# Antibody substitutions against a penicillin-binding C-terminal domain protein

The target is a penicillin-binding C-terminal domain-containing protein from unclassified Elusimicrobiota.

Target sequence: MARNKMKSTTTFEEREIPCHRLASVSIEYPRNGETITHPSYTVQISAIPEAIGVEISIDGGEWLACRESLGLWWYDWERYEPGEHRLLVRISKDGGIVETSTPRRFTVILPS

Starting antibody Fv, numbered sequentially along each chain: VH: EVQLVESGGGLVKPGGSLKLSCAASGFTFSNYQMSWVRQTPEKRLEWVAMINTRGDYTYYPDSVKGRFTISRDNAKNTLYLQMSSLRSEDTAMYYCARLSNDLYLDYWGQGTLVTVSS VL: DIQMTQSPASQSASLGESVTITCLASQTISEELAWYQQKPGKSPQLLIYAADNLADGVPSRFSGSGSGTKFSFKISSLQAEDFVSYYCQQYLLKPYTFGGGTKLEIK

The predicted pose of the binder on its target:
């Protein structure tokens, strides 16, 4: 139930083929503006094949390693605060950090 | 109305310890992350500690890490800052501040003065 | 750590004039920038969050703009109570850091 908005079938904003992407790393889920209601969530990240590591910063905190699986990168997140959150991801290659993403913003609403 | 009232400041010698308190009212304290911010005599502002709603995550900049401990008692609506190994550069007005849901500081207390001097 | 360079450190102006204060971040902070006002002997008070959103109760003569690394804060039609100190603060990456402040003085 994560998407903010569905576009009409008569007015598409088609995304261009991935070869027009400028980012070396991108958060696929959660989507921008998504609402998360479960007490744990697995963040899904795509990165260029040359990446030897992906790290995540949650709400500006310490950079934490993501795990690689199935051609993607993942972070299993739990015990998060309700409210608004921001994620940043960055990739590394030989010689250090290559690129940091723009913030991914979303909201957590937890059952009380 | 949101109120934050700090106490516990005073004069202390280098190497000493001091515990600050912040009494919160006018909001559900346990729903908000909290911070301590200090202002030096030169009027520079420095964020020195934060704690999440449950008290199981804290963050400190390197300048105070290992010497300061933030804690909270949600039953008493009170935030604390335990300071140890105090140095002259820790002399400042210490403010209790509330983190908004988007992590900027939306309410500040009046401050309590800590002076570290021989 | 992200360094916030705030300028000018002090500024003189007359009632009814406009002033602009600038903060530069040492790396991108996206839009996660707040502005605070501090009157003498008082604690800071929030004026602007997310670079350009006025906090509740803040007069419309205050405004903010910018993203990335360069941010501006403007006061239009200065009132007597505006001649106090102002600080920017980034809240994208911990530790959150403040600009050095700007003291606004009446000519």
């Amino acid at each position: 139930m994560a998407r903010n908005k569905m576009k009409s079938t008569t007015t598409f904003e088609e995304r261009e083929i991935p070869c027009h992407r400028l980012a070396s790393v991108s958060i696929e889920y959660p989507r921008n503006g998504e609402t998360i209601t479960h007490p744990s969530y697995t963040v899904q990240i795509s990165a260029i094949p040359e990446a030897i590591g992906v790290e995540i910063s949650i709400d500006g905190g310490e950079w934490l390693a993501c795990r690689e699986s199935l051609g993607l990168w993942w972070y299993d997140w739990e015990r998060y605060e309700p409210g608004e959150h921001r994620l940043l991801v960055r990739i590394s290659k030989d010689g250090g950090i290559v690129e940091t993403s723009t913030p991914r913003r979303f909201t957590v609403i937890l059952p009380s | 109305e949101v109120q934050l009232v700090e106490s516990g400041g005073g004069l202390v010698k280098p190497g000493g310890s001091l515990k600050l308190s912040c009494a919160a009212s006018g909001f559900t304290f346990s729903n908000y992350q909290m911070s301590w911010v200090r202002q030096t005599p030169e009027k520079r502002l420095e964020w020195v500690a934060m704690i999440n709603t449950r008290g199981d995550y804290t963050y400190y900049p390197d300048s105070v890490k290992g010497r300061f401990t933030i804690s909270r008692d949600n039953a008493k609506n009170t935030l604390y800052l335990q300071m140890s190994s105090l140095r002259s550069e820790d002399t400042a007005m210490y403010y209790c501040a509330r983190l908004s849901n988007d992590l900027y500081l939306d309410y500040w207390g009046q401050g309590t003065l800590v002076t570290v001097s021989s | 750590d992200i360094q916030m360079t705030q300028s000018p450190a002090s500024q003189s102006a007359s009632l009814g004039e406009s002033v602009t204060i600038t903060c530069l971040a040492s790396q991108t902070i996206s839009e996660e920038l707040a502005w605070y006002q501090q009157k003498p002997g008082k604690s800071p008070q929030l004026l602007i969050y997310a670079a350009d959103n006025l906090a509740d109760g803040v007069p419309s003569r205050f405004s903010g703009s910018g993203s990335g690394t360069k941010f501006s804060f403007k006061i239009s039609s200065l009132q007597a109570e505006d001649f106090v100190s102002y600080y920017c603060q980034q809240y994208l990456l911990k530790p959150y850091t403040f600009g050095g402040g700007t003291k606004l003085e009446i000519k």

All structures and outcomes here are computed predictions, and none has been checked by experiment.

## CDR-H2 and CDR-L1 at the target's charged residues

Round 1, heavy T53H + light E32F, ranks lower than the starting design, which remains the current lead. In CDR-H2, heavy Thr53 hydrogen-bonds to target Glu81, whereas histidine only rests against it. In CDR-L1, light Glu32 forms salt bridges with target Arg86 and Arg105. Phenylalanine lies against both arginines and target Pro103 but cannot balance their charge. Light Glu31 picks up a bridge to Arg105, while heavy Asp56 loses one to target Arg79. The lost polar pairings probably cost more than the new contacts return.

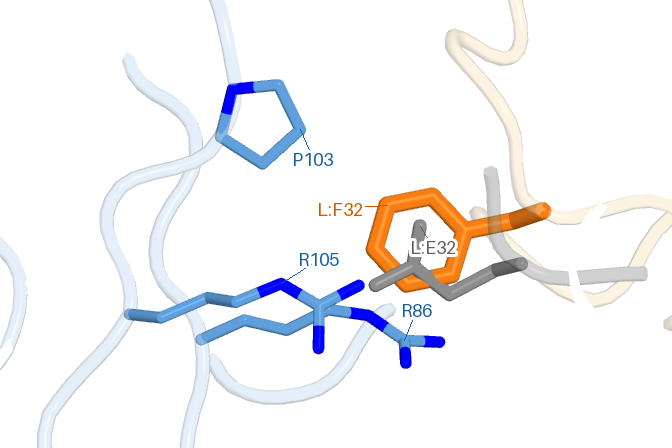
Light E32F beside target Arg86, Pro103 and Arg105, with the old side chain gray, the new one orange and target residues blue. These views use one predicted model apiece and draw its polar contacts as dashes; the text counts only contacts that most of the models share.

Round 2, heavy R54Y + light E32L, is also expected to be a weaker binder and is set aside. Heavy Arg54 makes a salt bridge with target Glu81 and a hydrogen bond to the backbone of target Arg79, while tyrosine merely grazes Glu81. Light Leu32 keeps contact with target Arg86 but gives up the glutamate's salt bridges, and light Glu31 again engages Arg105. Both substitutions remove a charge that has an opposite partner, so either could be responsible.

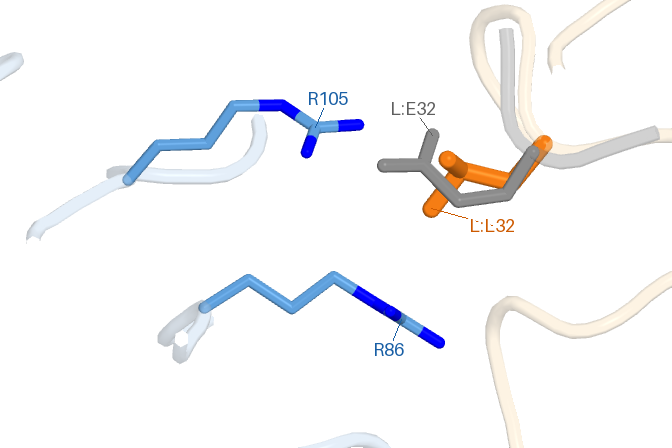
Light E32L with target Arg86 and Arg105.

## CDR-L3 at the Gly60 loop and Leu88

Round 3, light L93R, ranks far lower, leaving the lead unchanged. Light Leu93 nestles against target Gly60 and Leu88. With arginine, the complex cannot be modelled reliably, so its new contacts are unknown. A plausible reading is that this spot suits a compact hydrophobic side chain much better than a long, charged one.

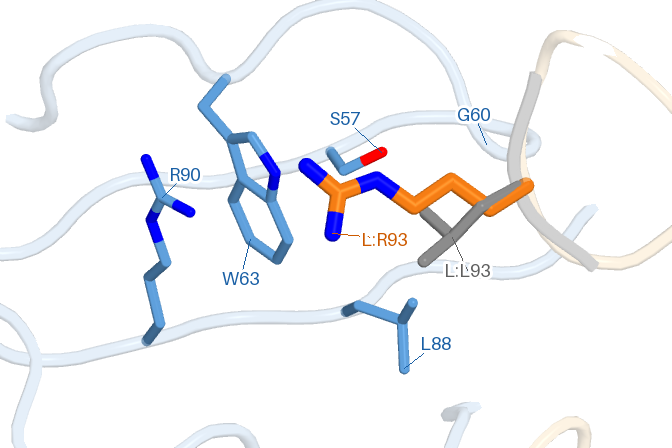
Light L93R laid onto the earlier design's pose, with target Ser57, Gly60, Trp63, Leu88 and Arg90.

In round 4, light S30N + K94R is expected to be a much weaker binder and is dropped. Light Ser30 touches target Pro103 and hydrogen-bonds to Arg105, and the backbone of light Lys94 bonds to that of target Gly60. Both substitutions look conservative, yet the variant has no dependable binding pose, and the contacts do not explain why.

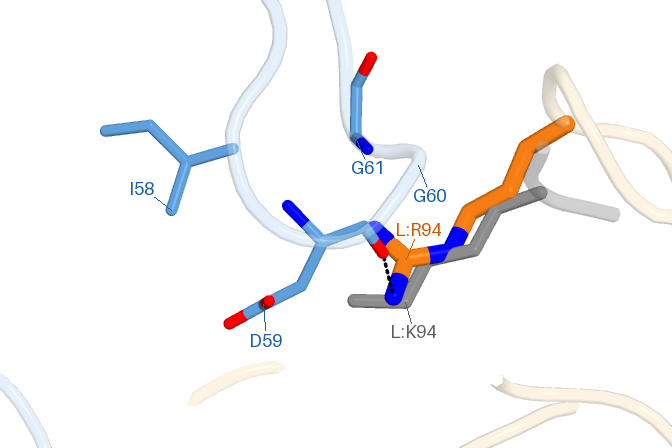
Light K94R with target Ile58, Asp59, Gly60 and Gly61.

Round 5, light K94P, ranks higher and becomes the current lead. Proline has no backbone NH to donate and restricts the shape of a loop. The bond to target Gly60 disappears, Pro94 makes no lasting contact of its own, and the antibody settles into a different pose.

Heavy Gln33 now hydrogen-bonds to the backbone of target Asp59, and heavy Tyr57 lies against target Gly61 and Glu62. In exchange, heavy Asn52 and Thr53 let go of Glu81, and heavy Arg54 loses its bond to Arg79. The benefit seems indirect, coming from the way the heavy chain now meets the Gly60 loop.

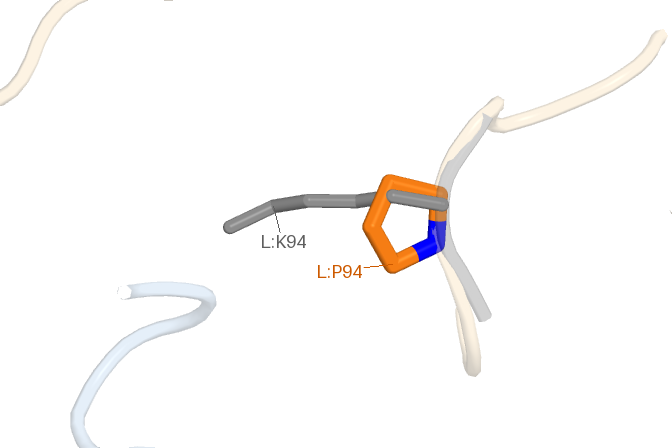
Light K94P with the old binder laid onto the new pose, where no target residue is near enough to be drawn.

Round 6, light L93F, falls far below this new lead. In the shifted pose, light Leu93 only brushes target Trp63, Leu88 and Thr100, which might suggest room for something larger. Phenylalanine, however, leaves the prediction without a trustworthy pose. Hydrophobicity alone is apparently not enough here, and a rigid ring may be the wrong shape.

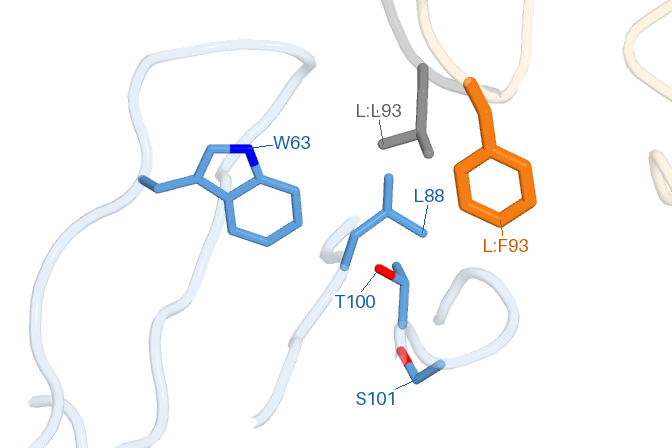
Light L93F with target Trp63, Leu88, Thr100 and Ser101.

## The heavy chain around Glu81, Glu84 and Arg86

Round 7, heavy T53K + N101S, is expected to be a stronger binder and takes over as the current lead. Heavy Thr53 has no consistent partner by this stage, and the longer lysine just reaches target Glu81, bringing a complementary charge. In CDR-H3, heavy Asn101 rests against target Glu84. Serine keeps that contact and adds a hydrogen bond, as its hydroxyl is a good donor for a carboxylate. Both changes suit these acidic residues, and their contributions cannot be separated.

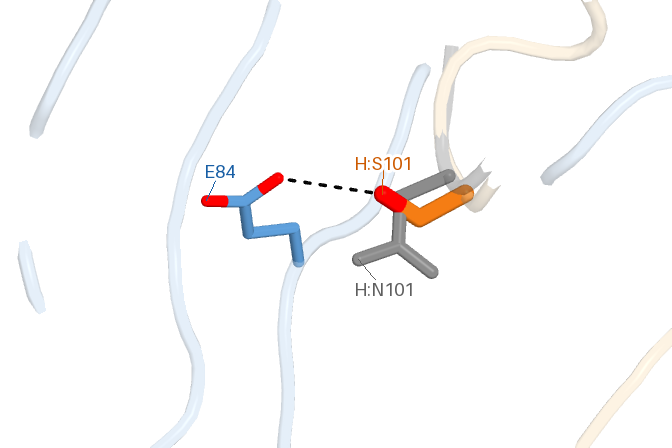
Heavy N101S with target Glu84.

Round 8, heavy M50S + R54K, ranks lower and is not kept. Heavy Met50 covers target Gly60, and the much shorter serine loses that contact. Heavy Arg54 only skims target Arg79 and Glu81 in this pose, and lysine holds on to neither. Glycine leaves the backbone exposed to close packing, so losing the methionine is a reasonable explanation, though the lysine may contribute.

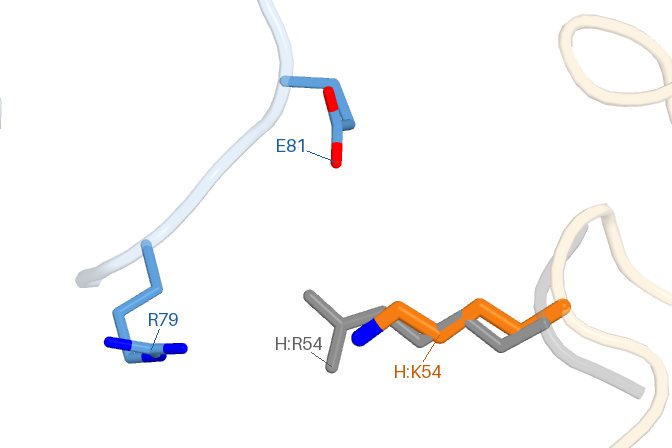
Heavy R54K with target Arg79 and Glu81.

For round 9, heavy L103R + light L93N, the expectation is a much weaker binder, and the lead stands. Heavy Leu103 sits against target Asp59 and Arg86, and light Leu93 now sits against target Trp63 and Leu88. No convincing complex emerges once both are replaced. Arginine might pair with Asp59, but it would also bring positive charge close to Arg86, while asparagine would put a polar amide on a hydrophobic patch.

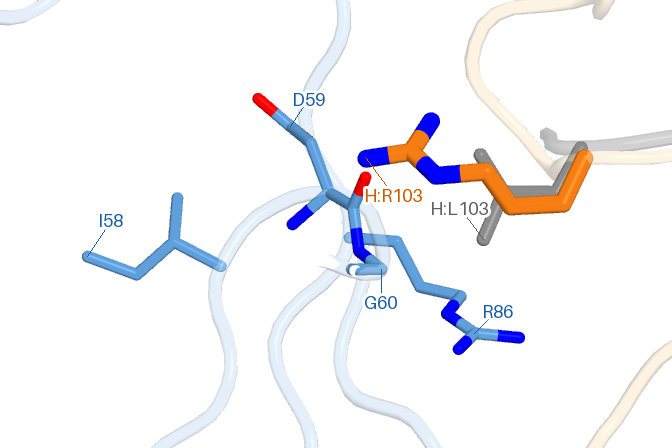
Heavy L103R laid onto the earlier design's pose, with target Ile58, Asp59, Gly60 and Arg86.

## The light chain along Thr100 to Pro103 and the Gly60 loop

Round 10, light S30Y, ranks higher and is carried forward as the current lead. Light Ser30 makes only glancing contact with target Thr102 and Pro103. Tyrosine stretches along Ser101, Thr102 and Pro103 and hydrogen-bonds to the backbone of Thr100. Heavy Asp102 also gains a backbone hydrogen bond with target Arg105. Because this is a single substitution, the gain belongs to the tyrosine, probably because its ring covers surface that serine leaves open while its hydroxyl finds a partner.

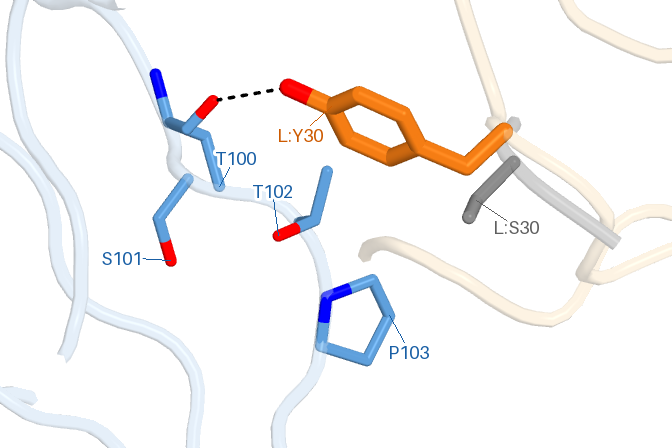
Light S30Y with target Thr100, Ser101, Thr102 and Pro103.

Round 11, light Y30I + Y96L, ranks much lower, so both tyrosines stay. Light Ile30 still meets target Thr102 and Pro103 but loses Ser101 and the bond to Thr100. In CDR-L3, light Tyr96 lightly touches target Gly60 and Arg86, and leucine loses both. The heavy Asp102 backbone bond to Arg105 also goes, as does a salt bridge that heavy Lys53 makes with Glu81 in the lead. The result fits a need for tyrosine's reach and hydroxyl at light position 30, although Y96L may share the blame.

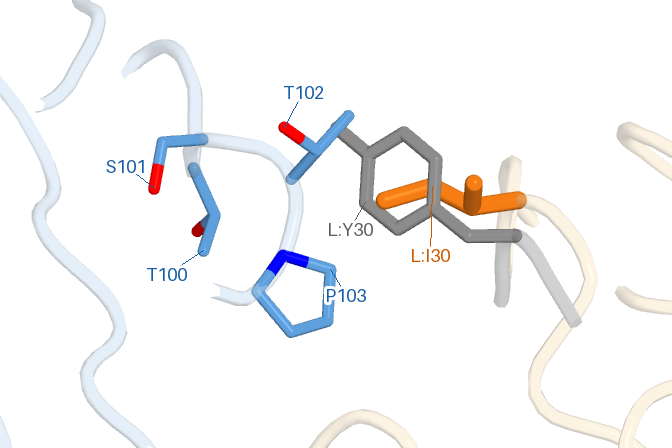
Light Y30I with target Thr100, Ser101, Thr102 and Pro103.

Round 12, light N53K + P94K, ranks about level with the current lead, which is retained. Light position 53, in CDR-L2, has no stable target contact with either side chain. The restored light Lys94 hydrogen-bonds to the backbone of target Gly60 and Gly61, with no evident net gain. Proline may matter less now than in round 5, a reminder that a substitution's value can depend on the rest of the sequence.

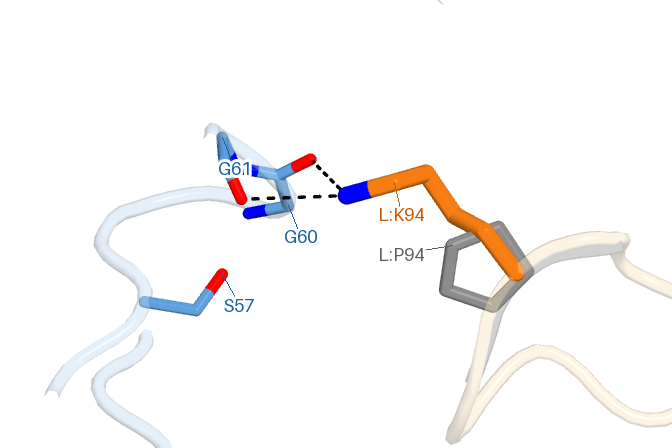
Light P94K with target Ser57, Gly60 and Gly61.

## Heavy Tyr57 and the CDR-L3 leucines

Round 13, heavy Y57P + light L93F, is expected to be a far weaker binder and is discarded. Proline at heavy position 57 loses the tyrosine's contact with target Gly61 and Glu62. Light Phe93 touches target Trp63 and Leu88 as leucine does, but the pose moves and the bridge from heavy Lys53 to Glu81 breaks. Since L93F alone is very costly in round 6, this drop cannot be pinned on the missing tyrosine.

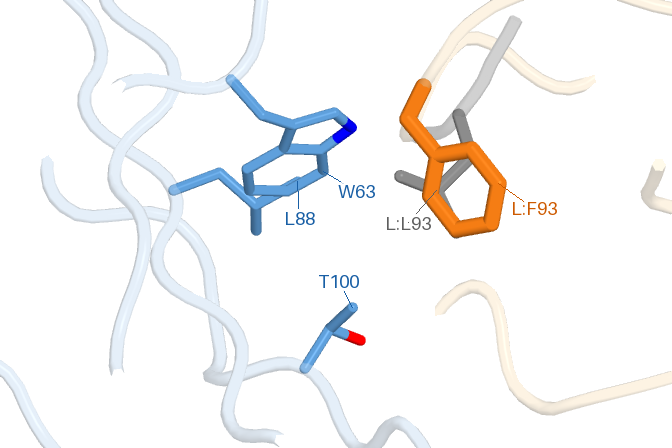
Light L93F with target Trp63, Leu88 and Thr100.

Round 14, heavy Y57H + light L92K, likewise lands far below the lead. Light Leu92 lies against target Leu88 and Pro103, and its backbone hydrogen-bonds to Arg86. The variant cannot be placed on the target with any certainty. Lysine would bring a positive charge to a hydrophobic spot near an arginine, and histidine would offer the Gly61 and Glu62 surface a smaller ring than heavy Tyr57 does. Either could contribute.

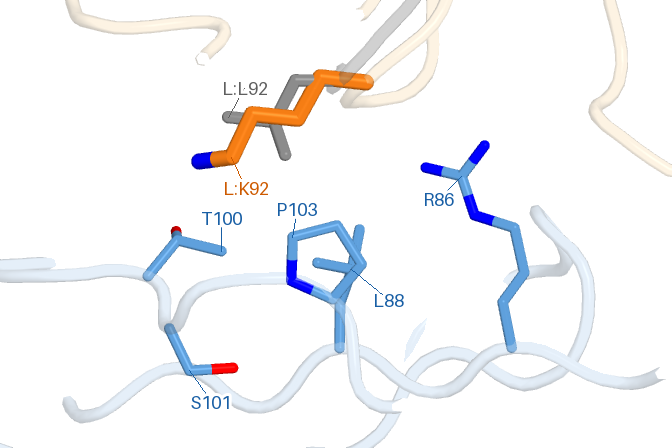
Light L92K with target Arg86, Leu88, Thr100, Ser101 and Pro103.

Round 15, light L93S, ranks far lower, and leucine stays. Serine loses target Leu88 and only just reaches Trp63, and the heavy Lys53 bridge to Glu81 disappears again. Arginine, phenylalanine and serine each fare badly as single substitutions here, which suggests that both the size and the nonpolar character of leucine matter.

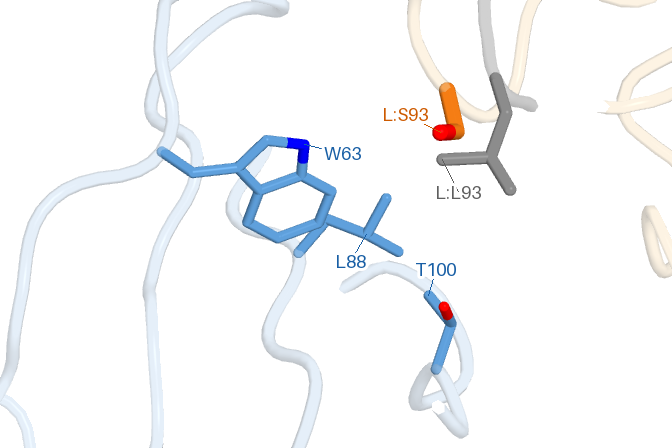
Light L93S with target Trp63, Leu88 and Thr100.

## CDR-H1, CDR-H2 and the target's arginine pair

Round 16, heavy F29G, leaves the ranking essentially unchanged and is not adopted. Neither residue at this CDR-H1 position keeps contact with the target, which fits the neutral result. Phenylalanine here usually supports the loop from within, however, so an unchanged interface ranking does not show that removing it is harmless to folding.

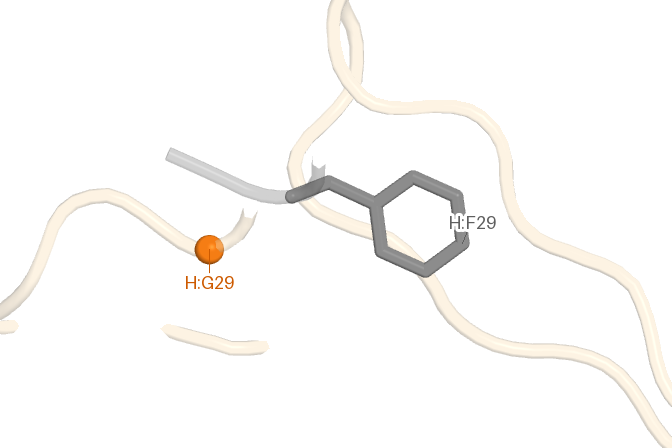
Heavy F29G, with no target residue near enough to be drawn.

Round 17, heavy R54H + light E32D, is expected to be a weaker binder than the current lead. Heavy His54 forms a hydrogen bond with target Glu81, which the arginine only grazes. Light Asp32 keeps the salt bridges to target Arg86 and Arg105 but loses glutamate's contact with Pro103, and heavy Asp102 loses its backbone bond to Arg105. Aspartate is one carbon shorter, so reach may matter as well as charge, though the histidine cannot be excluded as the cause.

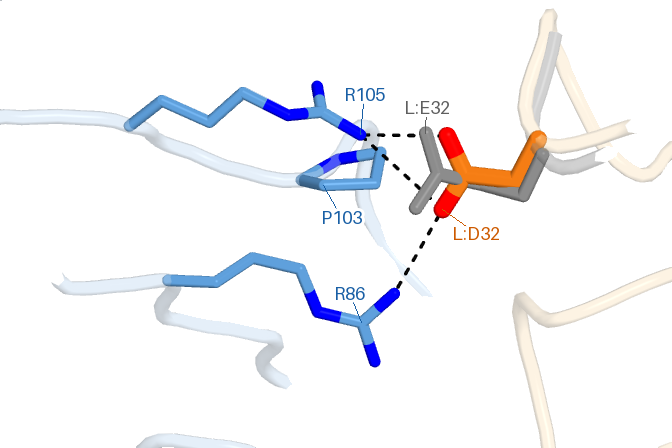
Light E32D with target Arg86, Pro103 and Arg105.

## The resulting design

The best design is the lead from round 10, carrying heavy T53K + N101S and light S30Y + K94P. It ranks far higher than the starting antibody, and its interface is predicted with confidence.

Final sequence: VH: EVQLVESGGGLVKPGGSLKLSCAASGFTFSNYQMSWVRQTPEKRLEWVAMINKRGDYTYYPDSVKGRFTISRDNAKNTLYLQMSSLRSEDTAMYYCARLSSDLYLDYWGQGTLVTVSS VL: DIQMTQSPASQSASLGESVTITCLASQTIYEELAWYQQKPGKSPQLLIYAADNLADGVPSRFSGSGSGTKFSFKISSLQAEDFVSYYCQQYLLPPYTFGGGTKLEIK

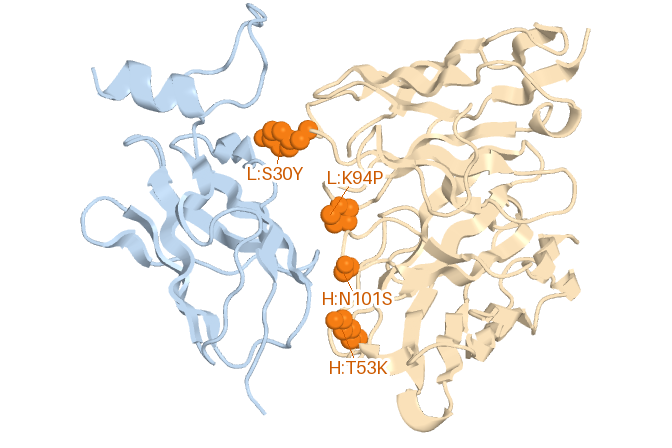
The whole final complex, with the target pale blue, the binder pale orange and the side chains that differ from the start shown as orange spheres.

## What this target wants from a binder

The predictions favor hydrophobic side chains of moderate size on the target's Trp63 and Leu88 patch. The clearest case is leucine at light position 93, with light Leu92 beside it covering Leu88 and Pro103. Along target Thr100 to Pro103, they favor tyrosine at light position 30, which combines broad contact with a hydrogen bond to the target backbone.

The target's charged residues are modelled with complementary partners. Light Glu32 bridges Arg86 and Arg105, heavy Asp102 also pairs with Arg105, and the backbones of light Tyr91 and Leu92 bond to Arg86. Heavy Lys53 and Ser101, which improve the ranking as a pair, meet Glu81 and Glu84. The loop from Asp59 to Glu62 is held by a hydrogen bond from heavy Gln33 and by packing from heavy Met50, Tyr57 and Leu103. Light Pro94 helps when introduced, apparently by changing the pose, but may be dispensable later.

The predictions argue most firmly against charged, small polar or aromatic replacements for light Leu93. With less certainty, because the evidence comes from paired substitutions, they also disfavor neutralizing or shortening light Glu32, replacing heavy Arg54, trimming light Tyr30 or heavy Met50 and Tyr57, and putting positive charge near target Arg86 at light position 92 or heavy position 103.